Designing a nanobody against a DUF5655 domain-containing protein

The target, a DUF5655 domain-containing protein from unclassified Chloroflexota (possibly just one domain of it): MSVGLFNDKTNPPSEAQVLEAVGPKVHLWKQLLQVLRSQYRVIEDFKYLYGKRYGWALRFRVKSQLLVSLFPTQGGFVAQVNLGPEDIEQALALNPSDNIQKAIERANPYPEGRWLFISIETEEDLRDVQRLVEMRARSKRLV

The starting binder, a nanobody of 113 residues: QVQLQESGGGLVQAGGSLRLSCAASGNISSLTIVGWYRQAPGKEREFVAAISRNGDTSYADSVKGRFTISRDNAKNTVYLQMNSLKPEDTAVYYCASLVNDYWGQGTQVTVSS

Predicted starting complex, target first:
């Protein structure tokens, strides 16, 4: 099972295919894109990331650094936010939702931090992911 | 070429119910995701509910448990059943195709206290 729905490197999805895959959660997808585009100086591309177990994702980069990647799934999407160990500690101290806490716990704890893969199911999840993205942006001096 | 037309709005007292309809001029089954948004005076348009072609739904937190979105492809219509209405539900309600960005003209819902 891959993180994203579109896991064939030779078949990048169209925008319509992405939105159709996200399904009834497309309003959360659109809201996150609007926030990212309005608050950061992003460069966007669709990219096949990390191999067949992950797939095609919409990347948002600032100053050549990855800010966040969005993997469309069947009926939703997953946000990848990479955080350093101090940011992980700060995120946990903010009493995040169960969804965020579980994403942190599932992630491999490397010395440089963790790759968080977060299913966005609710408006609360969207707000939590926005907070994590801002945390990364500050830590990487992208703002 | 699909056009969307809302109906069913009106004045209702708090605690009451309304059912909004969104009729499509074309085949609504060709629209993969149809949703309802609302806009109160002086506020930004906000999401209310969405339904996919296969019937999967999503709701804004503010309306969960009170509003139900449904679709009837044979009647070429999407519905929003609004129960337990509150004054803060007062808005113009818009039907939209979320993949294609087709929007209806809106229908006014006014909930008096």
């Amino acid at each position: 099972m891959s993180v994203g729905l579109f896991n064939d490197k030779t078949n990048p999805p169209s925008e319509a295919q992405v939105l159709e895959a996200v399904g009834p959660k497309v309003h959360l997808w659109k809201q996150l894109l609007q926030v990212l585009r309005s608050q950061y100086r992003v460069i966007e591309d669709f990219k096949y990331l990390y191999g067949k177990r992950y797939g095609w994702a919409l990347r948002f980069r600032v100053k050549s650094q990855l800010l966040v990647s969005l993997f469309p799934t069947q009926g939703g999407f997953v946000a990848q936010v990479n955080l350093g160990p101090e940011d992980i500690e700060q995120a946990l101290a903010l009493n995040p939702s169960d969804n965020i806490q579980k994403a942190i716990e599932r992630a491999n704890p490397y010395p440089e931090g963790r790759w968080l893969f977060i299913s966005i199911e609710t408006e609360e999840d969207l707000r939590d992911v926005q907070r994590l993205v801002e945390m990364r942006a500050r830590s990487k001096r992208l703002v | 070429q699909v056009q969307l037309q809302e109906s069913g709005g009106g004045l209702v007292q708090a605690g009451g119910s309304l059912r909004l309809s969104c009729a499509a001029s074309g085949n609504i089954s060709s629209l993969t995701i149809v949703g309802w948004y609302r806009q109160a005076p002086g506020k930004e348009r906000e999401f209310v509910a969405a339904i996919s072609r296969n019937g999967d739904t999503s709701y804004a937190d503010s309306v969960k448990g009170r509003f139900t979105i449904s679709r009837d492809n044979a009647k070429n219509t999407v519905y929003l059943q609004m129960n337990s209405l509150k004054p803060e539900d007062t808005a113009v309600y818009y039907c939209a195709s979320l993949v294609n960005d087709y929007w209806g003209q809106g229908t006014q819902v006014t909930v008096s206290s």

The site consisted of a short target loop, G23 to K25, and the helices around it. In the starting binder, CDR1 placed T32 against target E20 and I33 against target G23 and V26. CDR2 gathered A50, D56 and S58 around target P24. In CDR3, L98 rested on target V26 and made a backbone hydrogen bond to target K30, V99 touched target A16, and D101 formed a salt bridge with K30. From the framework, F47 met target H27, and D61 lay near the like-charged target E123.

Residues are numbered sequentially along each chain, with no antibody numbering scheme. All structures and binding effects here were predicted by computer, and none was measured. A script chose the substitutions, making each variant from the best design so far, the incumbent.

Variant 1, I33->V + S58->D + V99->I, came out behind the starting design in the prediction. It shortened the side chain against target G23 and V26, put a charge beside target P24 and enlarged the residue on target A16. No reliable binding pose emerged, so the contacts could not show which change mattered.

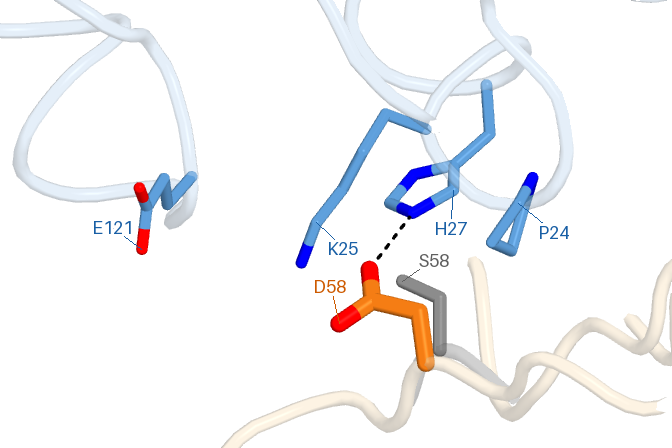
Binder S58->D near target P24, K25 and H27, with the old side chain in gray, the new one in orange and target residues in blue. The close-ups each come from a single predicted structure, whose polar contacts are dashed; only those that persist from model to model count as bonds in the text.

Variant 2, T32->K + A50->F + S58->N, was far inferior by the score and could not be placed on the target with confidence. Binder T32 had touched target E20, while the small A50 and S58 had sat against target P24. A lysine might have complemented the glutamate, but a phenyl ring may have crowded the proline.

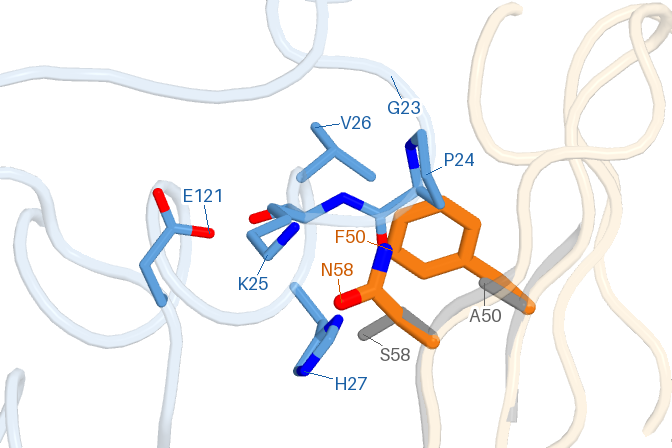
S58->N and A50->F, laid onto the earlier design's pose, with target G23 through H27.

Variant 3 carried S52->T alone and came out ahead in the prediction. This CDR2 serine had only grazed target P24, whereas threonine packed against both G23 and P24. Its extra methyl group probably filled a small gap beside the loop. Binder S58 also gained a hydrogen bond to the backbone of target P24. This variant became the incumbent.

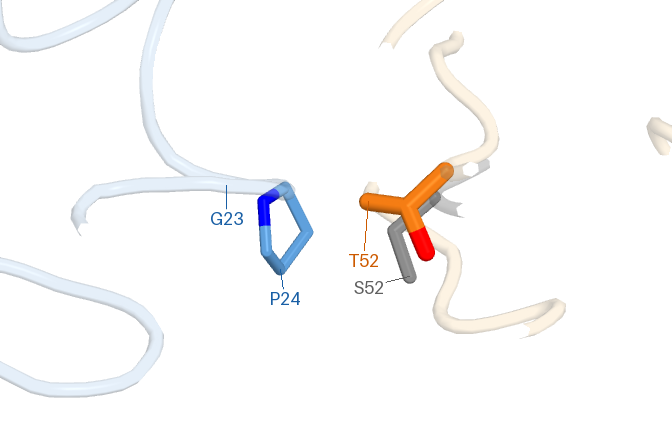
S52->T beside target G23 and P24.

With I33->F + L98->R + D101->Q, variant 4 fell far behind in the prediction. Binder I33 and L98 had both covered target V26, while D101 now only brushed target K30 in the incumbent. The variant had no dependable pose. A bulky ring and a charged arginine plausibly made poor partners for a small hydrophobic patch.

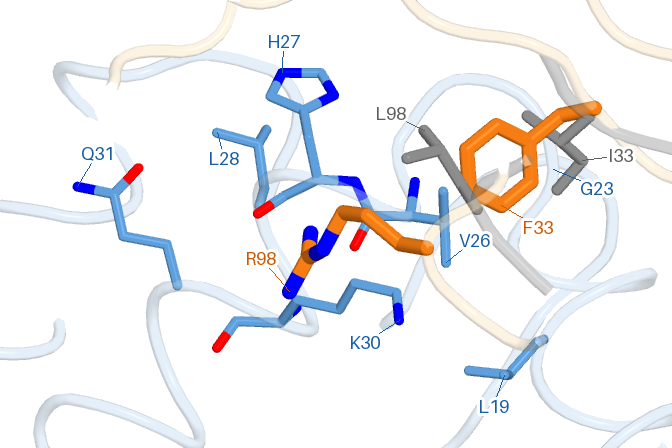
I33->F and L98->R, overlaid on the earlier design's pose, near target G23, V26 and K30.

Variant 5, I33->K + T52->S, was far inferior by the score. It put a charge where isoleucine had covered target G23 and V26, and removed the methyl group recently added beside G23 and P24. Either change could have loosened the fit to the loop, and the binder's placement became uncertain.

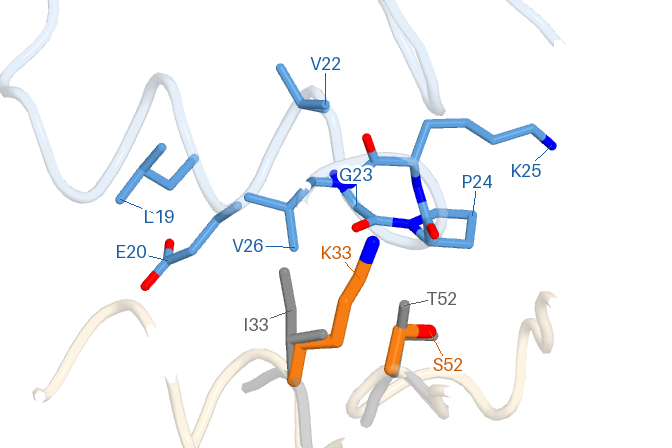
I33->K and T52->S, laid onto the earlier design's pose, near target G23, P24 and V26.

Variant 6 combined T32->P + I33->V + D56->S and came out behind in the prediction. Valine still touched target G23 and V26, and serine still touched target P24. Proline stayed against target E20 but, lacking a hydroxyl, lost threonine's hydrogen bond to it. Binder R53 gained a salt bridge with E20, which apparently did not make up for the other changes.

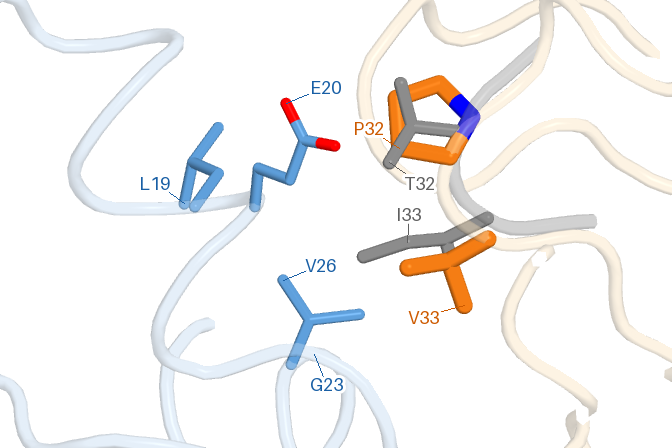
I33->V and T32->P with target L19, E20, G23 and V26.

The single substitution S58->Q left variant 7 far inferior by the score. The longer glutamine reached target K25 as well as P24, but gave up serine's hydrogen bond to the P24 backbone. Binder Y37 also gained packing and a hydrogen bond with target H27. The added contacts did not rescue the variant, perhaps because the short serine had held the loop in a better position.

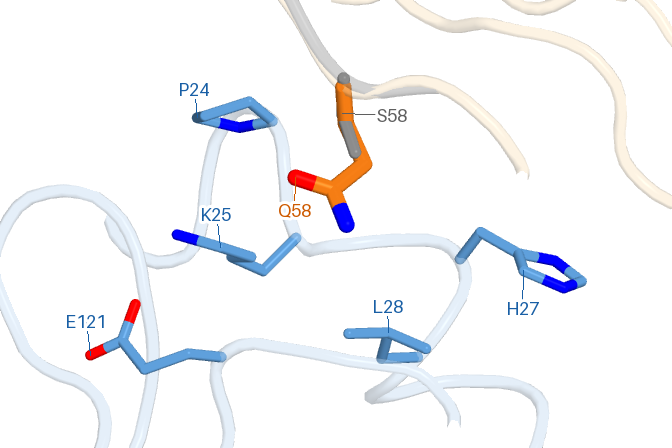
S58->Q among target P24, K25 and H27.

Variant 8, S58->F, came out far behind in the prediction, without a trustworthy pose. A phenylalanine side chain could not reproduce the hydrogen bond to the backbone of target P24, and it was probably too bulky for the space serine had occupied.

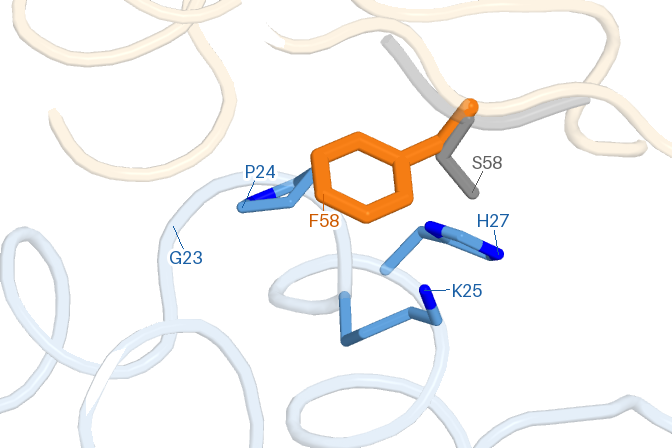
S58->F, overlaid on the earlier design's pose, beside target P24, K25 and H27.

Variant 9, A50->V + D56->W + D101->E, was far inferior by the score. Valine touched target P24, where the incumbent's alanine no longer made steady contact. Tryptophan extended beyond P24 to target Q74 and G75, and glutamate turned a marginal contact with target K30 into a salt bridge. However, binder S58 lost its hydrogen bond to the P24 backbone, suggesting that the added bulk had disturbed CDR2's fit.

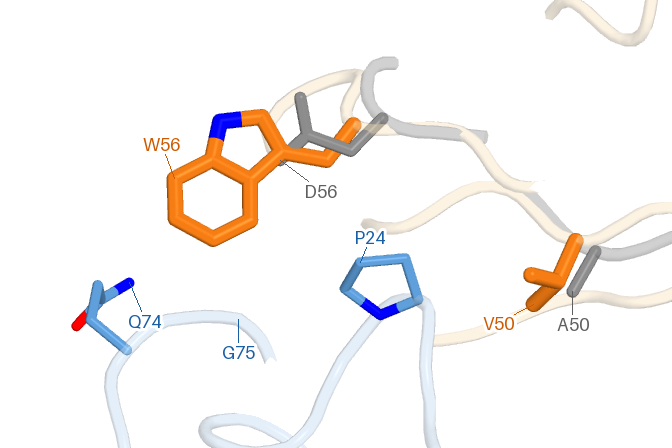
D56->W and A50->V with target P24, Q74 and G75.

Variant 10, S29->R + D56->L + S58->D, came out far ahead in the prediction. Binder position 29, in CDR1, had no lasting target contact before or after. Leucine replaced a charged side chain against target P24 with a nonpolar one, a natural partner for a proline ring. Binder D58 kept the packing on P24 and exchanged serine's backbone hydrogen bond for a salt bridge with target K25 and a hydrogen bond to target H27, packing against both.

These polar contacts offered a plausible explanation, but their contribution was not isolated. The same S58->D had been part of the unsuccessful variant 1, so its company mattered. One possibility was that removing the neighbouring negative charge at binder position 56 made D58 easier to accommodate. All three substitutions passed into the new incumbent.

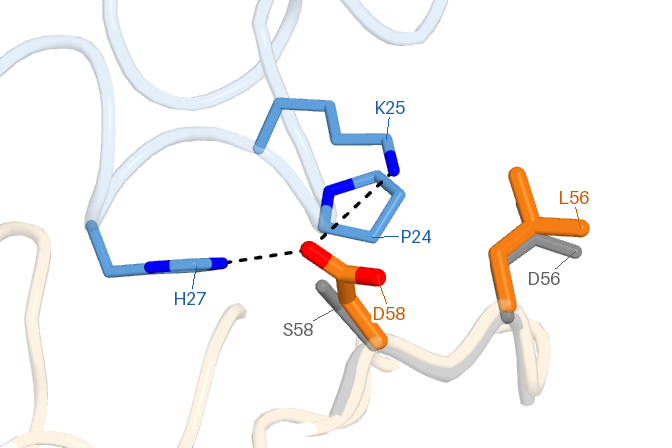
S58->D and D56->L beside target P24, K25 and H27.

With I33->L + T52->I + L56->Y, variant 11 was far inferior by the score. Binder positions 33 and 56 kept their partners, but I52 touched target E20 and P24 where threonine had touched G23 and P24. Binder A50 gained contact with P24, and D58 stopped packing against target H27. The larger CDR2 side chains may have shifted the binder on the loop.

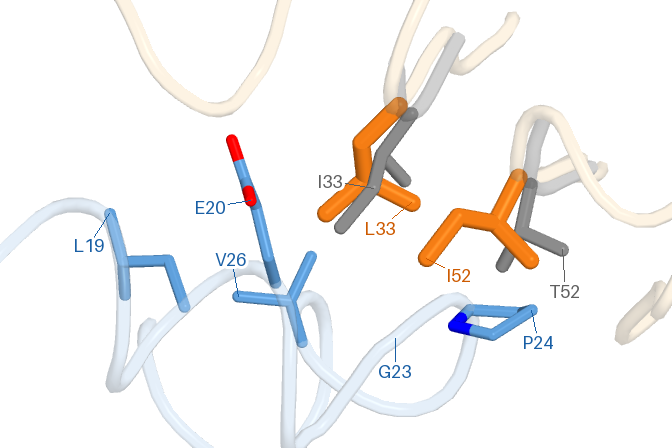
I33->L and T52->I with target E20, G23, P24 and V26.

Variant 12, I33->S + D58->S, landed far behind in the prediction and yielded no convincing complex. Serine offered little to cover target G23 and V26 from position 33, and no charge to pair with target K25 from position 58. Two neighbouring parts of the interface were probably weakened at once.

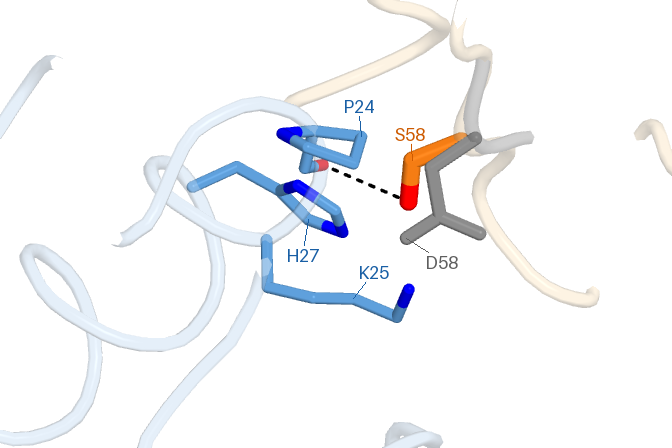
D58->S near target P24, K25 and H27.

Variant 13 introduced L56->I + T57->L + D58->E and was inferior by the score. Isoleucine stayed on target P24, while position 57 lost its faint contact with it. Glutamate preserved aspartate's contacts, including the bonds to target K25 and H27, and binder E44 gained a hydrogen bond to target Q34. Yet binder I33 and T52 both lost target G23, and V99 lost target A16. The longer acid may have kept its partners at the cost of displacing the rest of the binder.

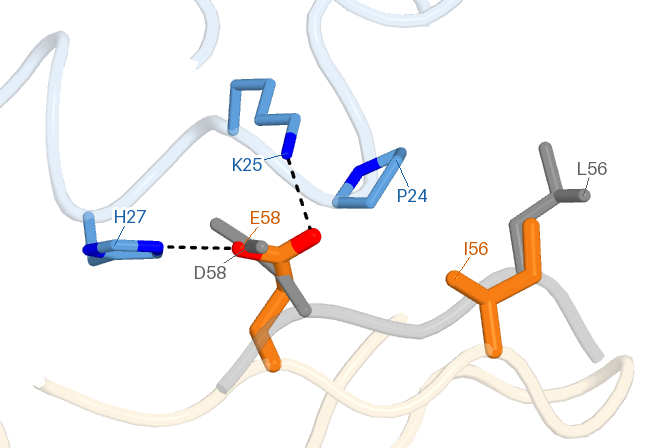
D58->E and L56->I with target P24, K25 and H27.

D58->I by itself put variant 14 far behind in the prediction, with no reliable pose. Isoleucine could supply neither the salt bridge to target K25 nor the hydrogen bond to target H27. Because nothing else changed, this was the most direct evidence that the incumbent depended on its residue at position 58.

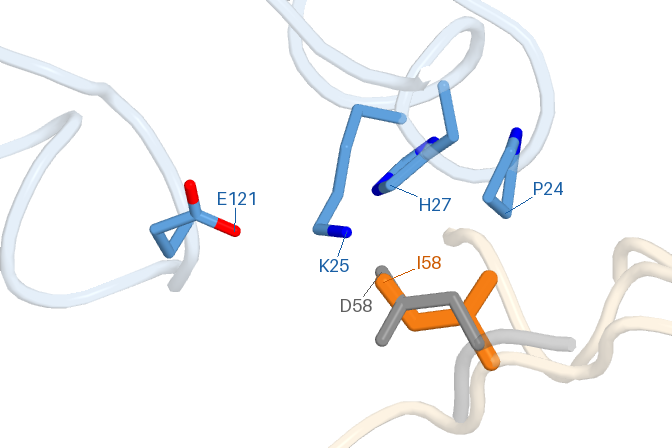
D58->I near target P24, K25 and H27.

Variant 15, I33->D + D58->S + D101->V, proved far inferior by the score, and its position on the target was unresolved. It removed the acids paired with target K25 and K30 and placed a new one by target G23 and V26. That nonpolar surface presumably offered a carboxylate nothing in return for shedding water.

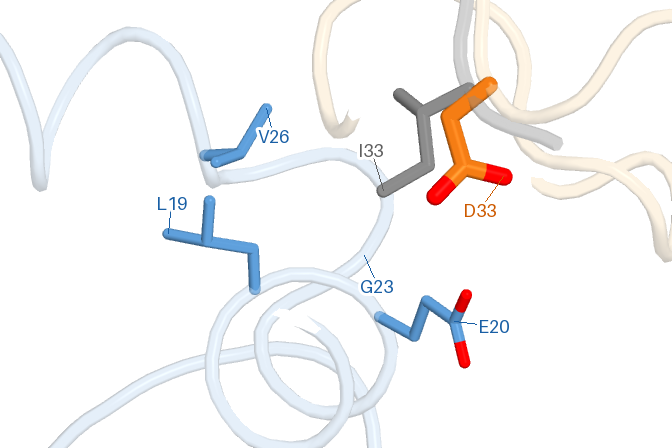
I33->D, laid onto the earlier design's pose, near target L19, E20, G23 and V26.

Variant 16 paired D58->F + D101->I and came out far behind in the prediction. Hydrophobic residues replaced the salt-bridge partners of target K25 and K30, and no credible pose remained. This was consistent with the two lysines favoring acidic neighbours, although it did not establish what binder D101 contributed alone.

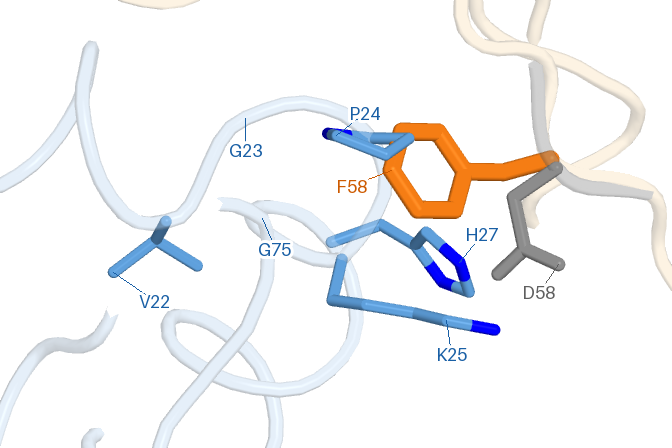
D58->F, overlaid on the earlier design's pose, near target P24, K25 and H27.

Variant 17, T52->Y + L56->M + V99->Y, was far inferior by the score. Binder T52 had fitted against target G23 and P24, L56 against P24, and V99 against target A16. Tyrosines may have been too large for such close contacts, but the modelled complex was too uncertain to confirm this.

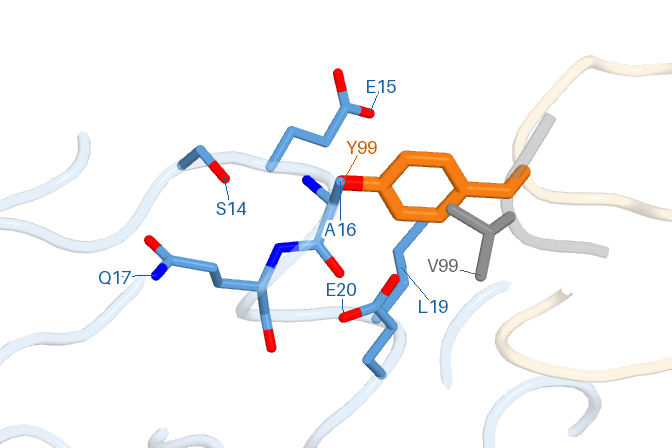
V99->Y, laid onto the earlier design's pose, near target A16, L19 and E20.

Variant 18, S30->R + N100->Y, was superior by the score. Neither original residue had held a steady contact with the target, nor did the new arginine in CDR1. The CDR3 tyrosine packed against target A16, whose small side chain likely left room for a ring to rest on the helix. That was the more visible explanation, though an indirect effect of R30 could not be excluded. Both substitutions were kept.

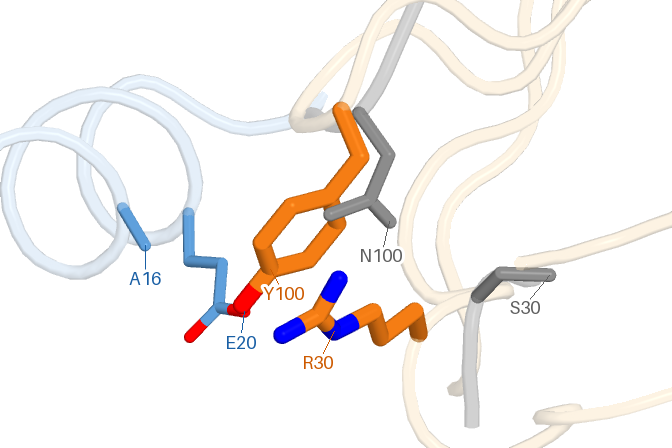
N100->Y and S30->R with target A16 and E20.

Variant 18 was the best design overall and came out far ahead of the start in the prediction, with a confidently modelled interface. It carried S29->R + S30->R + S52->T + D56->L + S58->D + N100->Y.

The final sequence: QVQLQESGGGLVQAGGSLRLSCAASGNIRRLTIVGWYRQAPGKEREFVAAITRNGLTDYADSVKGRFTISRDNAKNTVYLQMNSLKPEDTAVYYCASLVYDYWGQGTQVTVSS

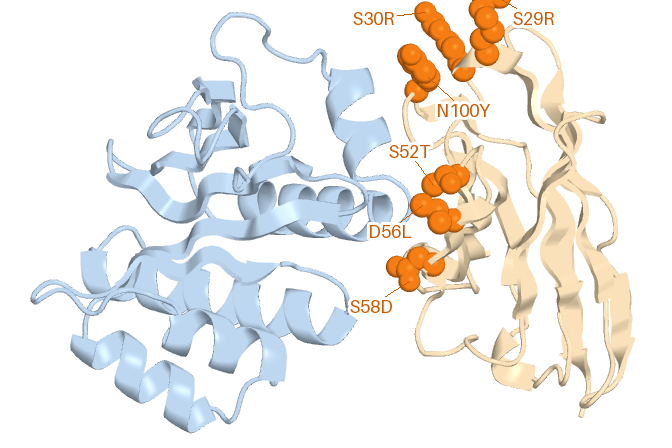
The whole final complex, with the target in pale blue, the binder in pale orange and the side chains that differ from the start as orange spheres.

Against this target, the predictions favored a binder that fitted closely around the G23 to K25 loop. In CDR2, that meant threonine at 52 against target G23 and P24, leucine at 56 on P24 and, in that setting, aspartate at 58 bonding to target K25 and H27. Aliphatic side chains at binder 33 and 98 covered target V26, and an acid at 101 paired with target K30. Binder T32, V99 and Y100 lined the target helix bearing A16, L19 and E20, while F47 rested on target H27. The arginines at binder 29 and 30 had no demonstrated role of their own.

The predictions disfavored hydrophobic residues or glutamine at binder 58, and even the variant with glutamate there fell behind. Every variant that replaced I33 or D101, or put an aromatic ring at 50, 52, 56 or 99, also lost, although those substitutions always came with others. Extra contacts did not pay when existing ones around the loop were disturbed. The favored pattern was compact packing on the target's glycine, proline and valine, with short acids facing the lysines on either side.